A tyrosine on one helix of coronafacic acid synthetase, from Pseudomonadota, offers its broad ring to the β-sheet of a designed minibinder of 94 residues.

The target sequence: MNVRSTLCEDIRSHNKPSLFATPLAWATSDFVQTLIDEAGEIQPSETGMIVVSDDCSLDTVRELAATAVQGKLSPLRFAGASPSIVVGLPALQQGIRGPTLALTMSPEHAVAPVIALITYWLTHSGIDAAIVVAHHRHGVRSHLFKGLVVRSIDAELGQQVMQLCNAASDEPAFPDRNE

The starting binder: GTAYLEFEVKDSDDIDATFVISNEKGDSVIFILEKGKLVILAVDADTNEVEKEYTIDVSGKDFTVSAELDDDGDYLIKILFDDGSLIKLESDDS

Predicted starting complex, target first:
Amino acid sequence: MNVRSTLCEDIRSHNKPSLFATPLAWATSDFVQTLIDEAGEIQPSETGMIVVSDDCSLDTVRELAATAVQGKLSPLRFAGASPSIVVGLPALQQGIRGPTLALTMSPEHAVAPVIALITYWLTHSGIDAAIVVAHHRHGVRSHLFKGLVVRSIDAELGQQVMQLCNAASDEPAFPDRNE
Amino acid sequence: GTAYLEFEVKDSDDIDATFVISNEKGDSVIFILEKGKLVILAVDADTNEVEKEYTIDVSGKDFTVSAELDDDGDYLIKILFDDGSLIKLESDDS
């Protein structure tokens, strides 16, 4: 249950031909693959996923508009939604069939809703693992991905989610990109 | 600024969906639709704890949810069903 970090210098290098997927969605999917490989075995049918990113608002709106065309759900305004391609693509690639959510907000403000949702899933939704990814912009073109696989609610969860939602990297060797 | 969410649900038994509204501090209201249930979690950013939990049986019903959450973490949630009945949930409602 350790927070993992990966710095991506150019998310476009992850992009693949697709009708609807974006470079951010593909980079997120590649990060989730690495996270799962490091975390060990999960049961995809009992696994949920949350992706937090301030940059995924447009993707979230497109996914929700597609759902609304079917006439079952007609959202007018929201801060986050499910489904979204930024979480949907990683979930599809990993065969994850549990609940998914993209939070379209700055990760630094997402600690409370992330803890609450993970706790709800693990206690009420028949979920035995939650994958949580926070995407941070890190400089002009760099993107920082942090991730955690939560299998139980314990005393360290709060600190781990705070670390996930913190934009600080592994103390890079170069200074901040202040001009 | 006040965070707003409005959505309409038809045939709630076929929908699994989650929505979140948040203020700039991270106070949040989470809406979880799970096969005929609407679960609402009000979350306090200062404690990172669920302050209130509501569970509403919405099975077989069409309804509209409107919600607002202000910068102080105060919320007002209205659930209007197709039969005209209304549920109001407010912060400080105990």

That ring, Tyr120, meets binder Ile32, Val39 and Leu41. The sheet also covers target Ala112, Pro113 and Ala116 on the same helix, and Leu101 and Leu103 on a nearby strand. Each candidate below is made from the best design so far, the template, and compared with it. All structures and effects are computed predictions, untested by experiment.

At first look, Leu5Arg, Ser22Asn, Glu24Met and Gly26Phe seem to hurt predicted binding. Binder position 5 leaves target Phe78, position 22 withdraws from target Met105, and position 24 loses its backbone hydrogen bond to target His109. The new phenylalanine rests against that histidine, apparently without making up the loss.

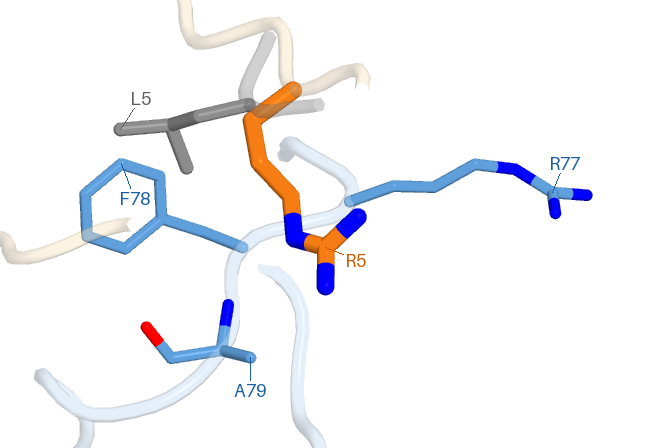
Leu5Arg, with the old side chain in gray, the new in orange, and target Arg77, Phe78 and Ala79 in blue. Only one of the repeated predictions is pictured each time, with dashes for its possible hydrogen bonds; the text goes by what most predictions agree on, which may be fewer bonds.

The Glu8Asp, Ile21Gln, Ser28Gly and Ile32Leu mutations compromise modelled affinity. Leucine still reaches target Tyr120, but the backbone hydrogen bond from binder position 8 to target Ser74 disappears, and glycine has no side chain to lay against target Pro113.

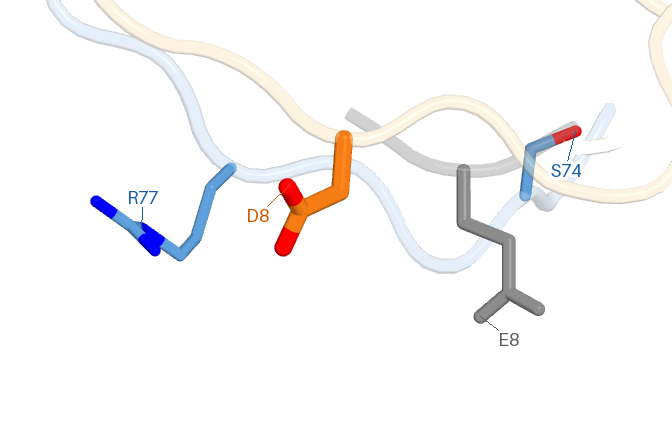
Glu8Asp beside target Ser74 and Arg77.

With Glu8Gln, Asp14Asn, Glu24Lys and Val39Phe on the binder, predicted binding is down against the template. Neutral asparagine cannot keep the aspartate's salt bridge to target Lys72, and the backbone pairing with target Ser74 breaks. The lysine preserves the bond to target His109, plausibly because it comes from the main chain, and the phenylalanine stays on target Tyr120.

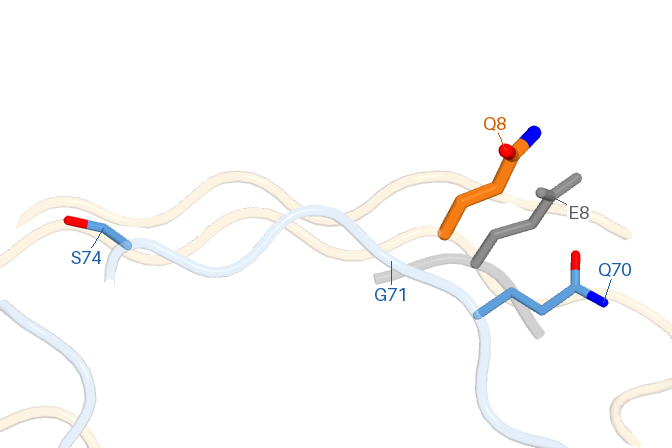
Glu8Gln beside target Gln70, Gly71 and Ser74.

Glu24Leu, Ile32Lys, Asp44Pro and Asn48Gln seem to hurt predicted binding severely, and no reliable bound arrangement emerges. A charge in the nonpolar contact with target Tyr120 and a proline within a binder strand are both plausible causes.

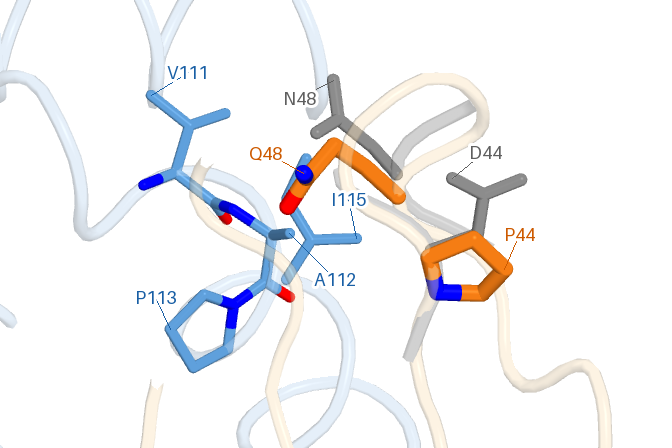
Asn48Gln and Asp44Pro, laid onto the template's pose, with target Val111, Ala112, Pro113 and Ile115.

The Lys10Arg, Val20His and Glu34Asn mutations greatly compromise expected affinity, leaving the binder's placement uncertain. In the template, Val20 lies against target Leu103 and Glu34 hydrogen-bonds to target Ser125. Histidine may be too polar for the first role and asparagine too short for the second.

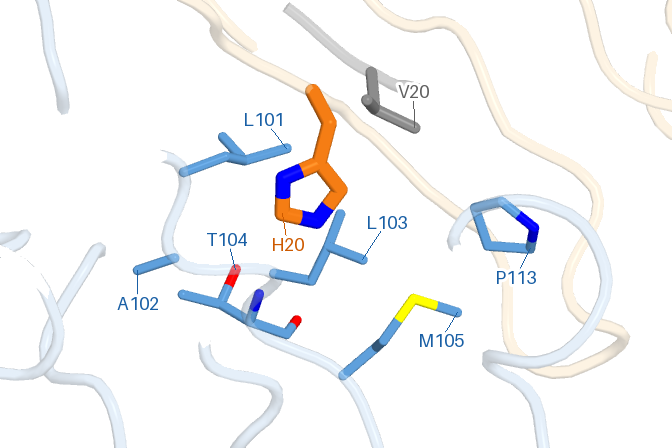
Val20His with target Leu101, Leu103, Met105 and Pro113.

With Ile32Phe and Val43Trp on the binder, computed binding falls far below the template's. The complex is too uncertain to interpret, but both mutations add bulk against the target helix, where the valine sat on Ala112 and Ala116. Large rings may hold sheet and helix apart.

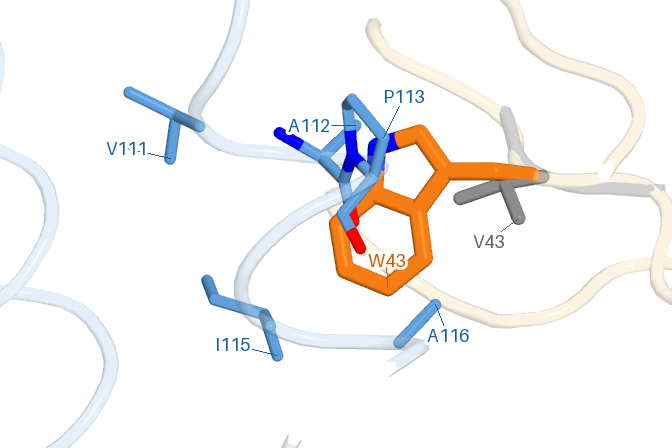
Val43Trp, laid onto the template's pose, with target Ala112, Pro113, Ile115 and Ala116.

Val43Met and Asn48Ile appear to hurt modelled binding. Methionine adds target Pro113 to its contacts, while isoleucine keeps target Ile115 but gives up Ala112. The binder shifts and its Leu41 leaves target Tyr120, suggesting that extra reach at one end of the helix costs packing at the other.

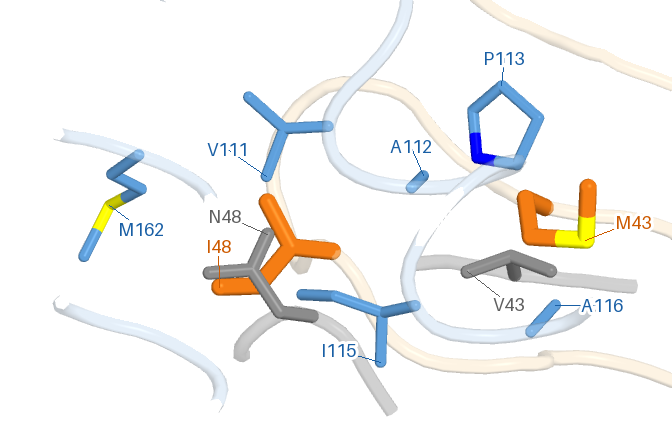
Val43Met and Asn48Ile with target Ala112, Pro113, Ile115 and Ala116.

The Ala45Ser, Glu53Lys, Glu68Gln and Phe81Leu mutations boost predicted affinity, and this candidate becomes the template. Serine brushes target Ala112 as alanine did, lysine grazes target His124 as well as Tyr120, and the other two make no lasting contact. Binder Glu34 gains a hydrogen bond to target Tyr120, and binder Phe19 leaves target Leu73. Both changes also occur in poorer candidates, so the contacts do not explain the gain.

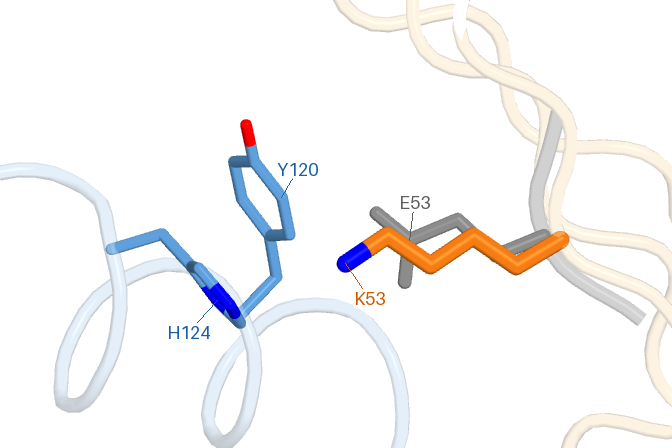
Glu53Lys beside target Tyr120 and His124.

With Ser28Asp and Glu34Arg on the binder, predicted binding drops steeply, and no dependable complex forms. Aspartate brings a charge to the spot facing target Pro113, while arginine reverses the charge of the group bonded to target Tyr120 and Ser125. Either could be responsible.

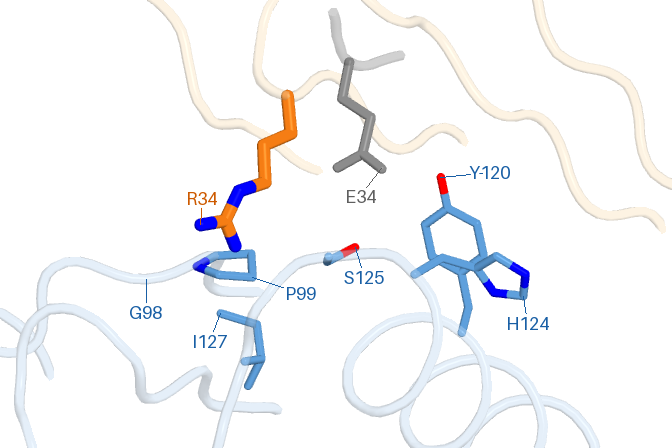
Glu34Arg with target Pro99, Tyr120, His124 and Ser125.

Tyr4Lys and Ile21Val seem to help computed binding, and both are carried forward. The binder settles differently, but neither position holds a steady contact with the target before or after, so the cause is unclear.

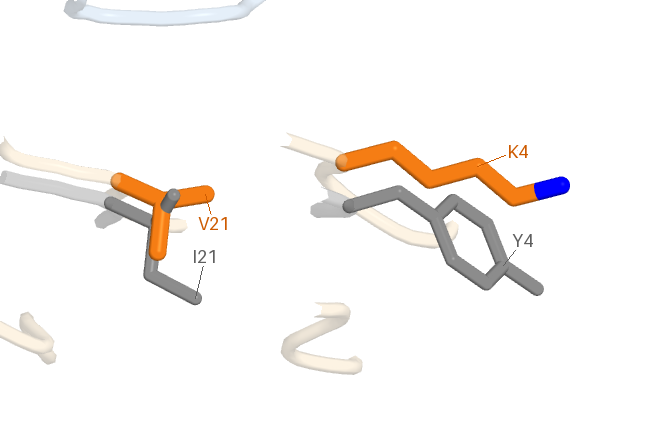
Tyr4Lys and Ile21Val, with no target residue near enough to draw.

The Ala17Leu, Val20Tyr, Glu34Val and Asn48Leu mutations compromise predicted affinity. The tyrosine spreads over target Leu101, Leu103 and Met105 and hydrogen-bonds to Thr104, and the leucines pick up target Pro75 and Val111. However, valine cannot make the glutamate's hydrogen bonds, and binder Ser28 comes off target Pro113. These losses may outweigh the added packing.

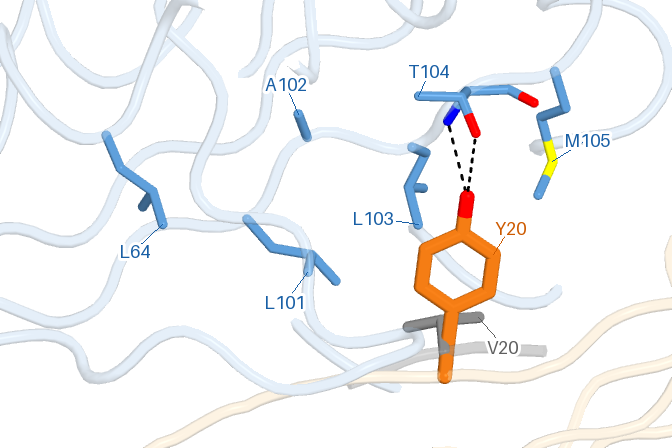
Val20Tyr with target Leu101, Leu103, Thr104 and Met105.

With Phe19Met, Lys25Arg, Gly26Ala and Val50Pro on the binder, expected binding is far down and the docking is unresolved. The original residues touch the target lightly at most. Binder Gly26, though, lies close to target Met105, His109, Ala112 and Pro113, where even a methyl group may crowd the fit, and proline may disturb its own strand.

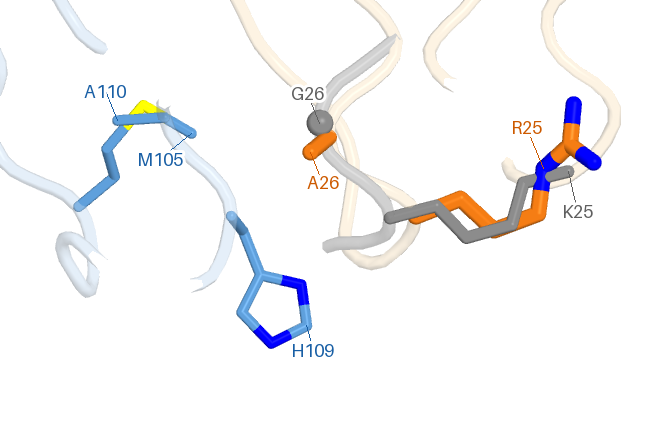
Gly26Ala and Lys25Arg, laid onto the template's pose, with target Met105, His109 and Ala110.

Ala17Gln and Val50Pro seem to hurt predicted binding. Glutamine skims target Ala81 and Pro83, and proline sits more firmly on target Ala116 than valine did. Proline lacks the amide hydrogen used in strand pairing, which may be the cost, although here it does not by itself abolish a defined complex.

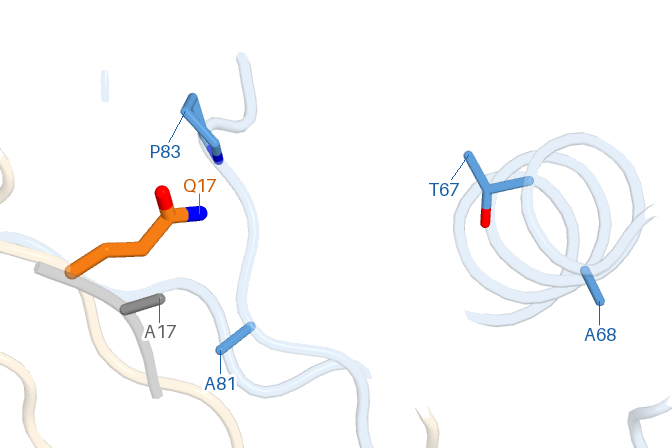
Ala17Gln with target Thr67, Ala68, Ala81 and Pro83.

The Asp44Ser, Glu51Thr and Leu69Ile mutations boost modelled affinity and join the template. Serine, like the aspartate before it, only grazes target Ala112, and the others have no stable partner on the target. The binder shifts; shedding negative charge may help, but the contacts offer no direct explanation.

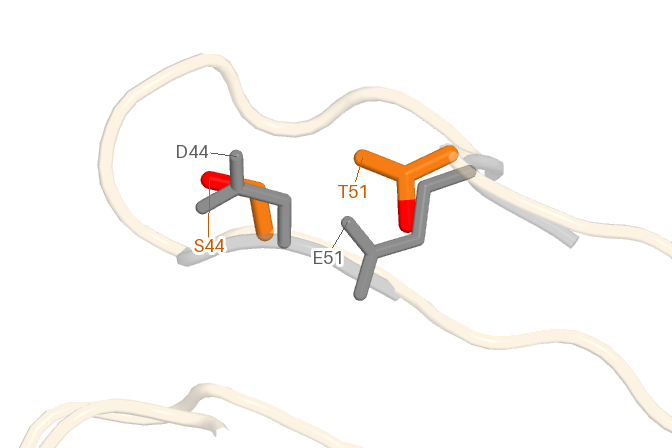
Asp44Ser and Glu51Thr, with no target residue within drawing distance.

With Thr18Met, Ser22Leu, Glu24Tyr and Ser45Phe on the binder, predicted binding is sharply down against the template. The first three positions lose their hold on target Leu101, Leu117, Met105 and His109, while the phenylalanine takes up His109. Binder Val21 replaces Val20 on target Leu103, and binder Phe19 meets target Pro99 and Trp121, suggesting that the larger side chains force a different seating.

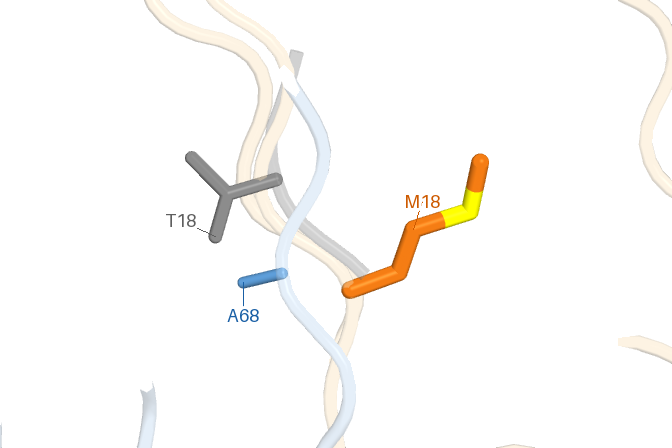
Thr18Met near target Ala68, with the old binder laid onto the new pose.

Glu24Asn and Val43Leu appear to hurt computed binding badly. The backbone bond to target His109 survives, and leucine adds target Pro113. Yet binder Ser28 loses that proline, and binder Thr18 and Ile32 lose target Leu117. As with methionine, a longer side chain at position 43 seems to displace packing elsewhere.

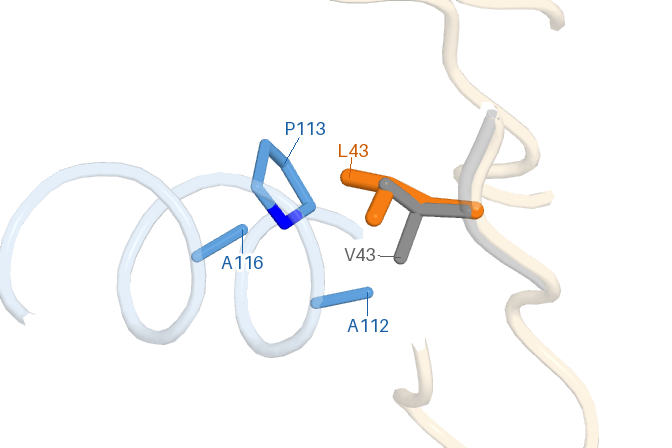
Val43Leu with target Ala112, Pro113 and Ala116, the old binder laid onto the new pose.

The Gly26Ser, Glu34Asp and Asn48Val mutations severely compromise predicted affinity. The new serine bonds to the backbone of target His109, but binder Ser22, Glu24 and Ser28 lose target Met105, His109 and Pro113, respectively. Aspartate, a carbon shorter than glutamate, no longer bonds to target Ser125, and valine gives up target Val111.

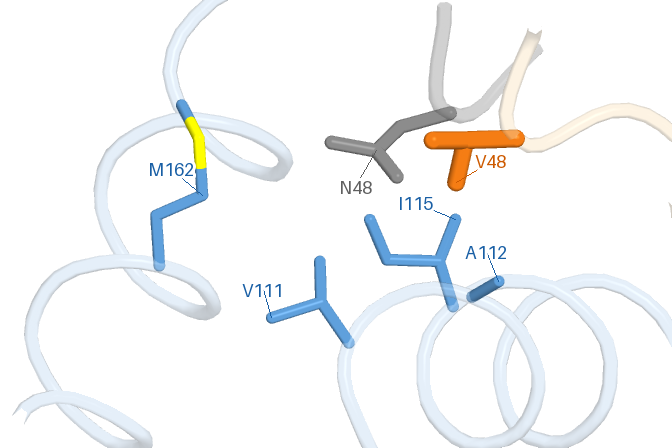
Asn48Val with target Val111, Ala112, Ile115 and Met162.

With Lys25Leu, Gly26Asn, Ile30Val and Ile32Tyr on the binder, modelled binding is far below the template's, with no trustworthy placement. Likely contributors include filling the space beside the glycine, trimming the contact with target Pro113, and forcing a ring against target Leu117 and Tyr120.

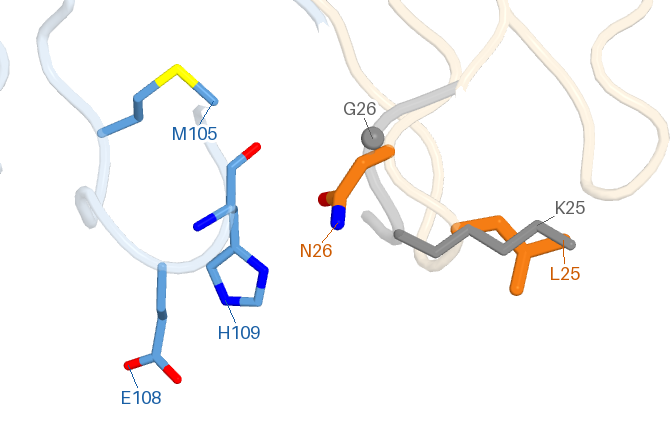
Gly26Asn and Lys25Leu with target Met105, Glu108 and His109.

The best design overall carries Tyr4Lys, Ile21Val, Asp44Ser, Ala45Ser, Glu51Thr, Glu53Lys, Glu68Gln, Leu69Ile and Phe81Leu. It is predicted to bind far better than the starting binder, through a confidently modelled interface.

Its sequence: GTAKLEFEVKDSDDIDATFVVSNEKGDSVIFILEKGKLVILAVSSDTNEVTKKYTIDVSGKDFTVSAQIDDDGDYLIKILLDDGSLIKLESDDS

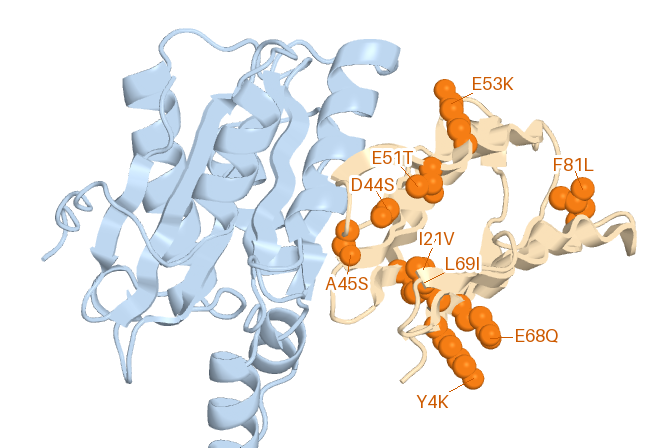
The final complex, with the target in pale blue, the binder in pale orange and the side chains that differ from the start as orange spheres.

Against this target, the predictions favor a sheet of modestly sized side chains. Its nonpolar center sets binder Val20 on target Leu103, Ile30 on target Pro113, Val43 on target Ala112 and Ala116, and Ile32, Val39 and Leu41 around target Tyr120. Small polar binder residues complete the packing: Thr18 on target Leu101 and Leu117, Ser22 on target Met105, Ser28 on target Pro113, and Asn48 on target Val111, Ala112 and Ile115. At the edges, the backbone of binder position 24 bonds to target His109, and binder Glu34 has the reach for target Ser125.

The predictions disfavor candidates that enlarge binder Val43, give Gly26 a side chain, replace Glu34, put a charge or ring at position 32, or place proline in a strand. Because the mutations come in groups, each of these rules is an inference. The favored designs leave the central contact residues as they are and vary those at the rim or away from the target.